# Nanobody changes around a loop tryptophan of a DUF1801 protein

A loop tryptophan, flanked by basic side chains, marked the site on the target, a DUF1801 domain-containing protein from unclassified Roseibium. All structures, and all gains and losses in binding, were computed rather than measured.

Target: MKEETQSDEIYGHYAPPVRQRLLQLRRLILETARKNAAVGDLQETLKWGQPSFMTVKPKTGTTIRIDKDKSEVSDVVLFVHCQTSLVSEWRVLYPHLCFGGNRSVHFRADEPLPEAEISQMVSMALRYHLYKAPRTVS

Starting nanobody: QVQLQESGGGLVQPGGSLRLSCIASGRIGSDSFMGWFRQVPGKERTFVSGISVIDDTTYYVNSVKGRFTISRDRAKNTVYLQMNSLKPEDTAVYYCAAGPIDSDDYYWGQGTQVTVSS

This is the structural model for those sequences.
């Protein structure tokens, strides 16, 4: 079926300002995956109602989820699996961004999305199993 | 270790209402969701609505938004789906599900049939 129909089912329930910002995040995720030949095919679906992105065949990274943030109408959040080291690494790289625990980075409505930083964080998530894989020791 | 039991399905006319219930037994972790999926014969199960166990944040696919309401009773460990303005397209087996947000494996109920006959 058309990608527009699936996109409406996934994103259509968000209020327009939030939906627009989530679609910006979606674009950055898809573009980052397309630009990296090592990243497997990207499957977009709902994980308990949250838009989610999984690398498949091969599975090169950890699942990314995005959603509205609870604190503000147009704030958005990107989640990764809480058992990864991604958020701790991102805190070192981008100490001025707002992180939650071991699983989230938060973007306020009153500022444009920091696209370069987001693209780098997404690249790290989509390749997480490539750079965290055990090294062969001979 | 978690068992889910649905009830409340049935036959209803278009425009009618039904209320589904799902009682959970066993521990559901605080980093989990409970919710509803549905399946039409010959197709895969699809997400309908979910609720966060920790803060009761609710989620809906767009096709049911405004017509369905998910809620839960923490004391009874029960999740509900109020289905209003039912359409023939809502005809399906409805499954209760639960699991951690980061898991790919869910606990499932046996399902309850909802039929909206024109």
């Amino acid at each position: 079926m058309k990608e527009e129909t699936q996109s409406d089912e996934i994103y259509g329930h968000y209020a327009p300002p939030v939906r627009q910002r989530l679609l910006q995040l979606r674009r950055l995720i898809l573009e980052t995956a397309r630009k990296n030949a090592a990243v497997g095919d990207l499957q977009e679906t709902l994980k308990w109602g949250q838009p989610s992105f999984m690398t498949v065949k091969p599975k090169t990274g950890t699942t990314i989820r995005i959603d509205k943030d609870k604190s503000e109408v147009s704030d958005v959040v990107l989640f990764v699996h809480c058992q990864t080291s991604l958020v701790s690494e991102w805190r070192v790289l981008y100490p001025h961004l707002c992180f939650g625990g071991n699983r989230s980075v938060h973007f306020r409505a009153d500022e444009p999305l920091p696209e370069a930083e987001i693209s780098q964080m997404v690249s790290m998530a989509l390749r997480y199993h490539l750079y965290k894989a055990p090294r062969t020791v001979s | 270790q978690v068992q889910l039991q649905e009830s409340g399905g049935g036959l209803v006319q278009p425009g009618g209402s039904l209320r589904l219930s799902c009682i959970a037994s066993g521990r559901i972790g605080s980093d989990s969701f409970m919710g509803w999926f549905r399946q039409v014969p010959g197709k895969e199960r699809t997400f309908v609505s979910g609720i966060s166990v920790i803060d009761d944040t609710t989620y809906y696919v767009n096709s049911v938004k405004g017509r369905f309401t998910i809620s839960r009773d923490r004391a009874k460990n029960t999740v509900y789906l109020q289905m209003n303005s039912l359409k023939p397209e809502d005809t399906a087996v409805y499954y209760c599900a639960a699991g951690p947000i980061d898991s790919d494996d869910y606990y499932w109920g046996q399902g309850t049939q909802v039929t909206v006959s024109s």

Numbering ran sequentially along each chain, without an antibody scheme. Initially, binder Phe33, Phe37, Phe47, Ile101 and Tyr106 surrounded target Trp48, while CDR3 aspartates paired with target Lys47, Arg65 and Arg103. Each mutant was made from the reference, meaning the best design so far.

## CDR3 and the Trp48 pocket

Carrying Ala97 to Val and Ser103 to Gly, the complex was predicted to be far less stable than the reference. Binder Ala97 had grazed target Trp48, and the backbone of binder Ser103 had hydrogen-bonded to target Lys47. The mutant could not be placed reliably, leaving crowding and loop flexibility as conjectures.

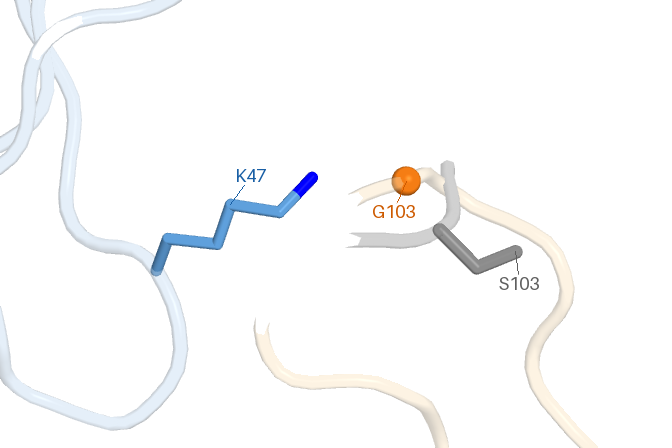
Ser103 to Gly near target Lys47, with the old side chain gray, the new orange and the target blue. Each close-up shows one of several predicted models, with close polar atoms joined by dashes; a bond that most other predictions lack is treated as absent in the text.

The Ser103 to Pro and Tyr106 to Phe mutant greatly underperformed the reference in modelled binding. No dependable pose emerged. Proline may have distorted the backbone that bonded to target Lys47, whereas phenylalanine retained the ring that had rested on target Trp48.

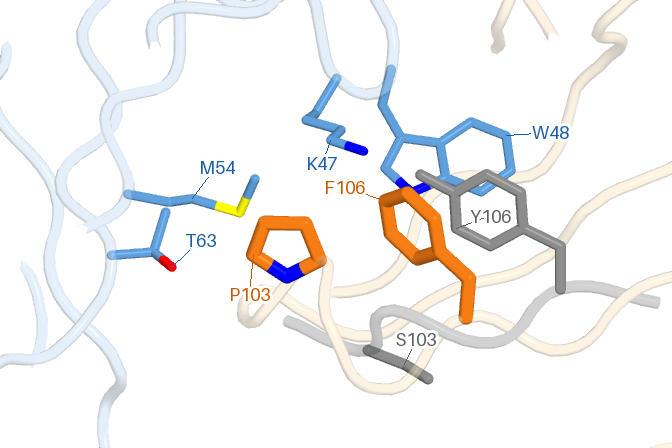
Tyr106 to Phe and Ser103 to Pro, with target Lys47 and Trp48.

For the binder carrying Phe33 to Leu, Ala97 to Pro and Ile101 to Phe, predicted association was strongly disfavored relative to the reference. All three positions had bordered target Trp48, so its pocket was plausibly deformed, although the mutant's placement was uncertain.

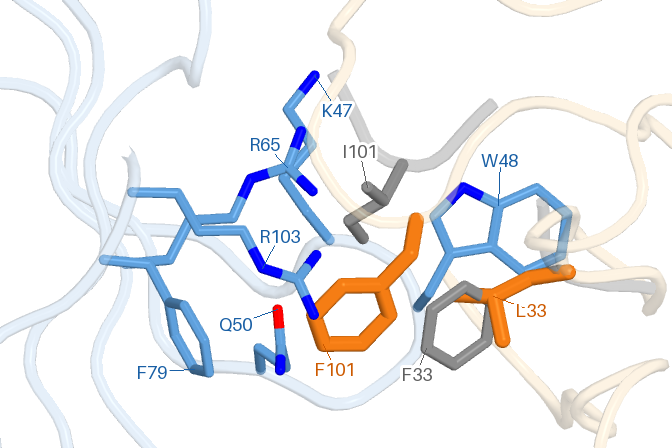
Ile101 to Phe and Phe33 to Leu, with target Lys47, Trp48 and Arg65.

With Ala97 to Trp, Gly99 to Met and Ile101 to Met, the modelled complex appeared much less stable than the reference. Binder Ala97 and Gly99 had lightly touched target Trp48, and larger residues may have taken the indole's space. No reliable structure was available to check this.

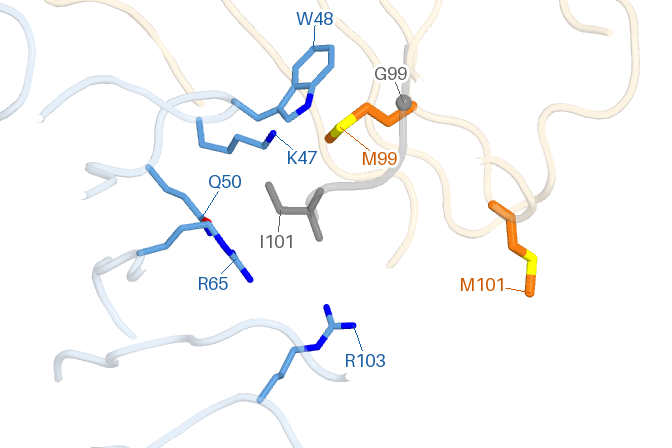
Ile101 to Met and Gly99 to Met, overlaid on the reference pose near target Trp48 and Arg65.

## The arginine pair and the pocket rim

The Pro100 to Asn and Asp102 to Glu mutant outperformed the reference in predicted binding. Binder Glu102 kept the salt bridges to target Arg65 and Arg103 and the contact with target His81. It also packed against target Cys82 and hydrogen-bonded to its backbone. Binder position 100 still only brushed target Trp48, so glutamate's longer reach was the likelier explanation, though it was not isolated. Both changes were carried forward.

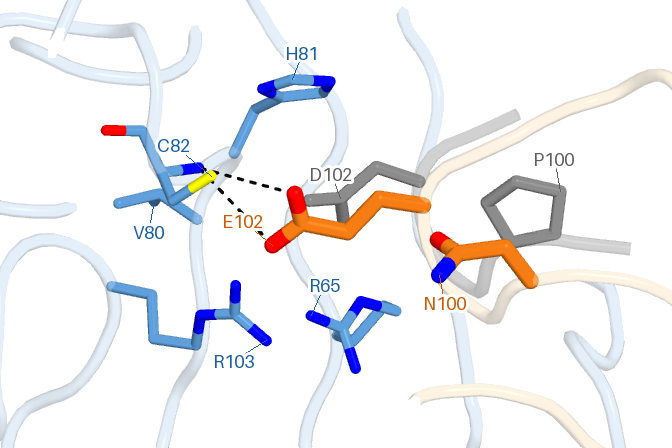
Asp102 to Glu and Pro100 to Asn, with target Arg65, His81, Cys82 and Arg103.

For the binder carrying Phe33 to Ala, Thr57 to Ser and Ile101 to Val, computed association was heavily disfavored relative to the new reference. Binder Ala33 still met target Trp48, as Tyr59 now did, but Val101 lost isoleucine's contacts with target Lys47 and Gln50. Binder position 57 stayed peripheral. The smaller side chains probably buried less nonpolar surface.

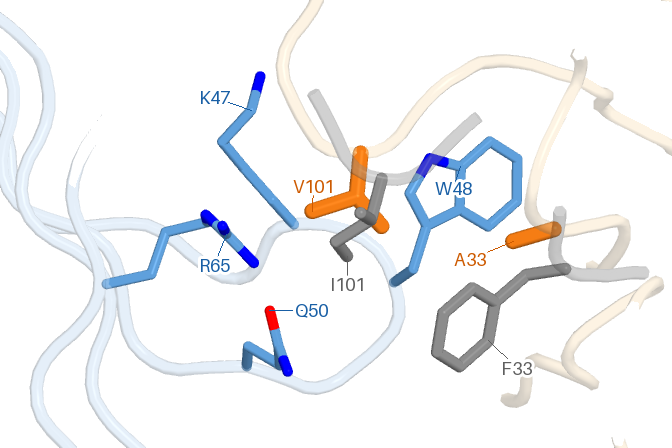
Ile101 to Val and Phe33 to Ala, with target Lys47, Trp48, Gln50 and Arg65.

Carrying Phe33 to Tyr and Tyr59 to Met, the complex was predicted to be far less stable than the reference. Binder Tyr33 added a hydrogen bond to target Arg65, but Met59, lying against target Gln50, lost tyrosine's packing on target Gly49 and hydrogen bond to target Asp67. The nanobody shifted, gaining contacts through its Asp31 and Asp55 while its Val61 and Asn62 lost contacts with target Asp8 and Glu9.

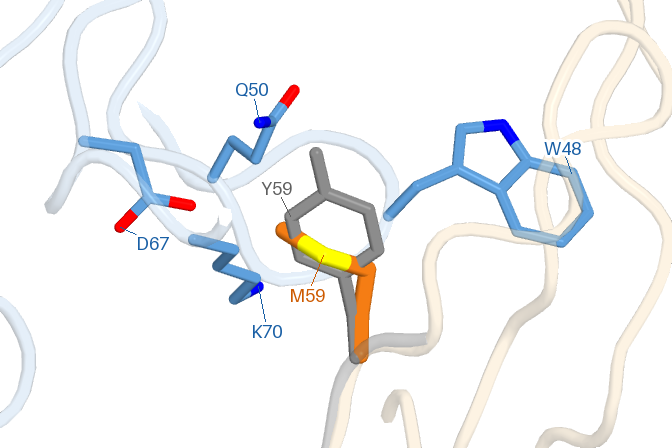
Tyr59 to Met near target Gln50 and Asp67, with the old binder overlaid on the new pose.

## The Lys47 and Asp67 flanks

The Gly99 to Asn, Asp104 to Gly and Tyr106 to Phe mutant fell far below the reference in modelled binding. In the reference, target Lys47 formed a salt bridge with binder Asp104 and a hydrogen bond with binder Tyr106. The mutant lacked both carboxylate and hydroxyl, and its pose was unresolved.

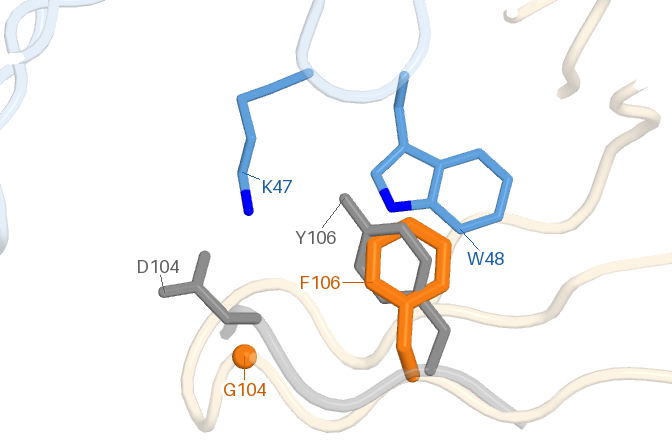
Tyr106 to Phe and Asp104 to Gly, overlaid on the reference pose near target Lys47 and Trp48.

With Tyr59 to Trp, Gly99 to Arg and Glu102 to Gln, predicted association was strongly disfavored relative to the reference. No trustworthy pose was found. Neutral glutamine could not preserve the salt bridges to target Arg65 and Arg103, and an added arginine may have been repelled by this basic patch.

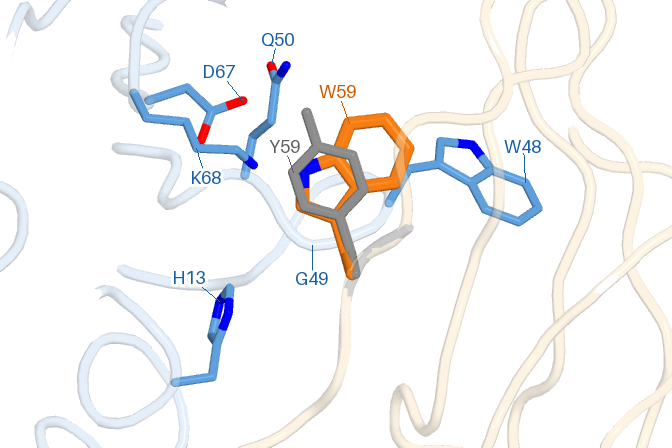
Tyr59 to Trp, overlaid on the reference pose near target Gly49, Gln50 and Asp67.

Carrying Gly35 to Leu and Tyr106 to Phe, the modelled complex appeared much less stable than the reference. Binder Gly35 had skirted target Trp48, where leucine might not fit, and phenylalanine lacked a hydroxyl for target Lys47. Without a credible pose, neither explanation could be confirmed.

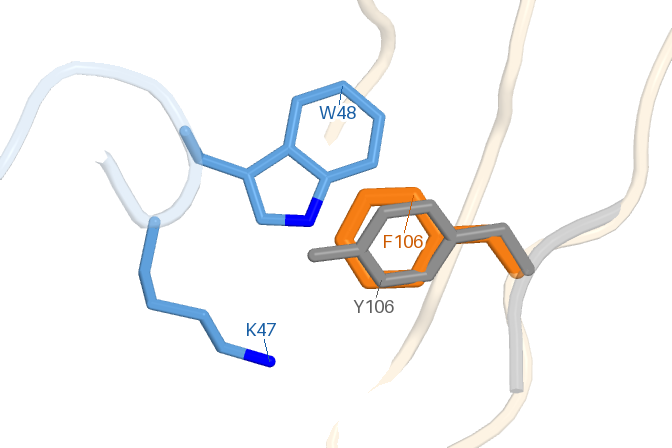
Tyr106 to Phe, overlaid on the reference pose near target Lys47 and Trp48.

The Tyr59 to Asn, Gly99 to Lys and Ser103 to Thr mutant greatly underperformed the reference in computed binding. It lacked the ring that had covered target Gly49 and Asp67, and introduced a long cationic side chain where glycine had adjoined target Trp48. Its own contacts could not be established.

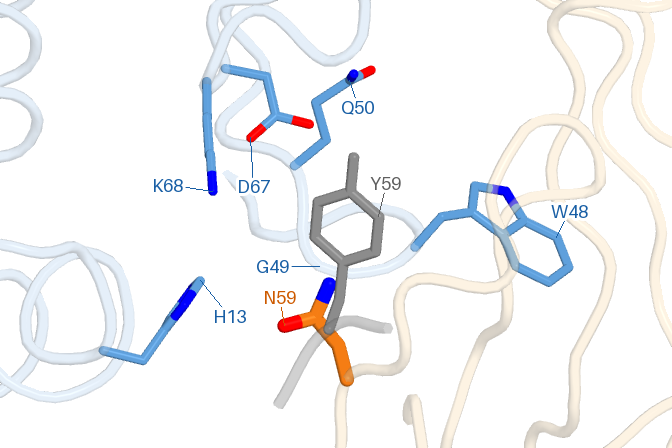
Tyr59 to Asn, with target Gly49, Gln50 and Asp67.

For the binder carrying Glu102 to Asp and Tyr106 to Asp, predicted association was heavily disfavored relative to the reference. Binder Asp102 held target Arg103 but lost target Arg65, His81 and Cys82. Binder Asp106 gave up packing on target Trp48 and paired with target Lys47, which lost its contacts with binder Asp104 and Ile101. The new salt bridge thus merely replaced an existing one.

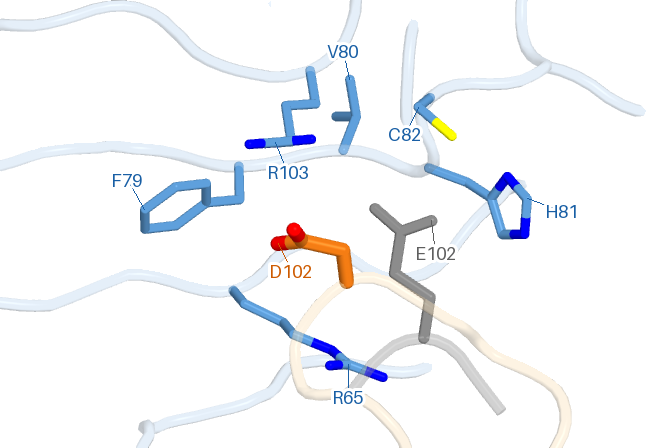
Glu102 to Asp, with target Arg65, His81, Cys82 and Arg103.

With Tyr59 to His, Gly99 to Tyr and Tyr106 to Phe, the complex was computed to be far less stable than the reference. Its geometry remained uncertain. Histidine may have fallen short of target Asp67, tyrosine may have crowded target Trp48, and phenylalanine offered target Lys47 no hydroxyl.

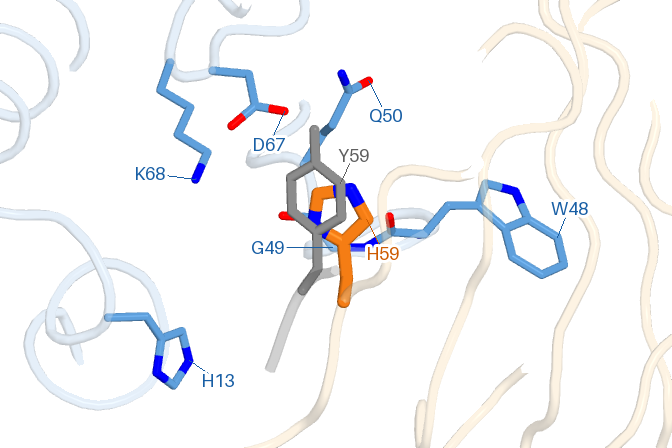
Tyr59 to His, with target Gly49, Gln50 and Asp67.

## Loop positions in and around the pocket

The Ala98 to Tyr and Ser103 to Lys mutant outperformed the reference in predicted binding. Binder position 98 still only grazed target Trp48, and Lys103 kept the backbone hydrogen bond to target Lys47, so local contacts did not explain the gain. Elsewhere, hydrogen bonds appeared between the backbone of binder Tyr60 and target His13, and between binder Glu102 and target His81. Both changes were retained.

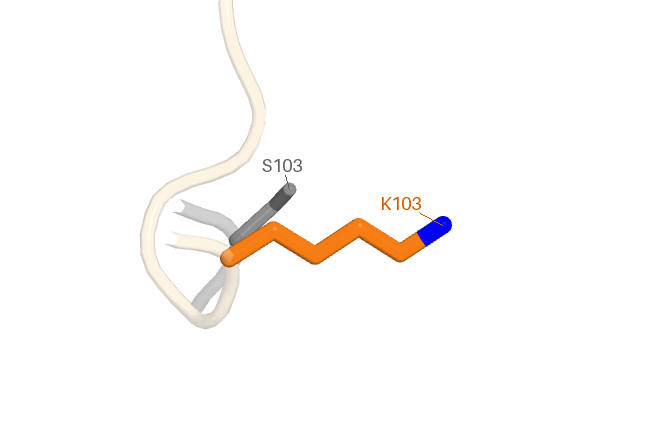
Ser103 to Lys, with no target residue close enough to draw.

For the binder carrying Ala97 to Ile and Ile101 to Trp, modelled association was strongly disfavored relative to the updated reference. There, binder Ala97 sat against target Trp48, and Ile101 fitted among target Lys47, Trp48 and Arg65. Enlarging both may have overfilled the pocket, though no secure pose was obtained.

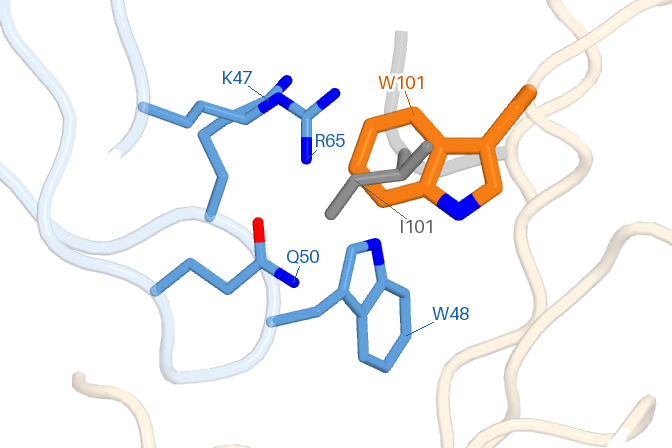
Ile101 to Trp, overlaid on the reference pose near target Lys47, Trp48 and Arg65.

Carrying Gly29 to Pro, Val53 to Leu and Ile54 to Ser, the complex was predicted to be more stable than the reference. None of these positions touched the target consistently, before or after. Binder Ile101 gained contact with target Gln50, while binder Asp31 lost its salt bridge to target Arg103, Ala97 its packing on target Trp48, and Glu102 its hydrogen bond to target His81. These contacts left the improvement unexplained. All three changes were kept.

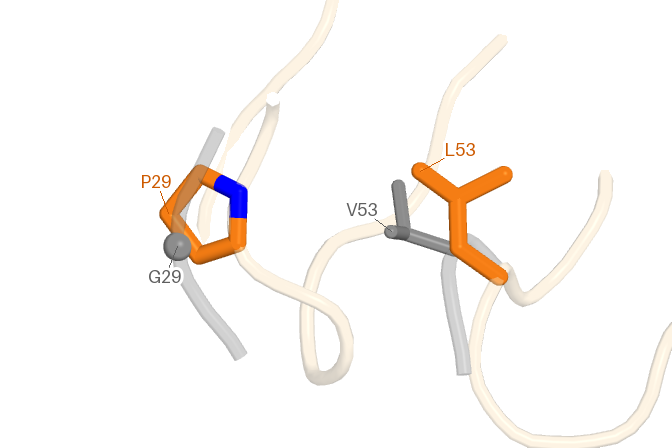
Gly29 to Pro and Val53 to Leu, with no target residue close enough to draw.

## The whole interface

The best design combined Pro29, Leu53, Ser54, Tyr98, Asn100, Glu102 and Lys103. Its interface was confidently modelled, and its predicted binding was far better than the starting nanobody's.

Final nanobody: QVQLQESGGGLVQPGGSLRLSCIASGRIPSDSFMGWFRQVPGKERTFVSGISLSDDTTYYVNSVKGRFTISRDRAKNTVYLQMNSLKPEDTAVYYCAYGNIEKDDYYWGQGTQVTVSS

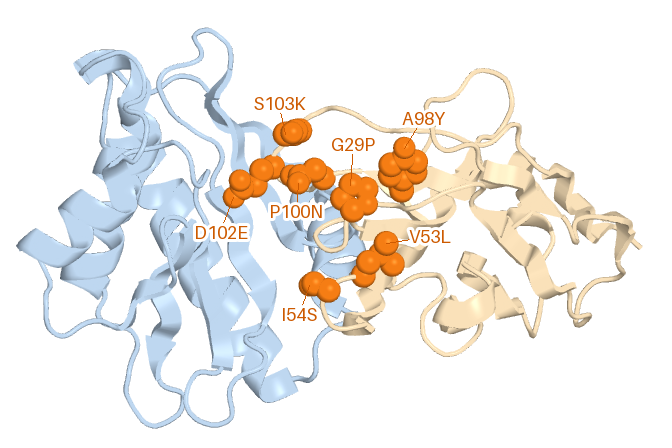
The final complex, with the target pale blue, the binder pale orange and side chains differing from the start as orange spheres.

The predictions favored enclosing target Trp48 with aromatic side chains at binder positions 33, 37, 47 and 106 and isoleucine at 101, while leaving 35, 97 and 99 small. They favored acids opposite basic residues: binder Glu102 at target Arg65 and Arg103, Asp104 at target Lys47, and Asp55 at target Lys70. Binder Tyr59 supplied packing and hydrogen bonds at target Gln50 and Asp67, and framework Val61, Asn62 and Ser63 engaged the target helix around Glu9. These framework residues, like binder Phe37, Phe47 and Asp55, were never varied.

Because changes always came in groups, individual preferences remained inferences. The predictions argued against combinations that crowded the tryptophan pocket, resized binder Ile101, replaced binder Phe33, Tyr59 or Tyr106, or removed a CDR3 carboxylate facing the target.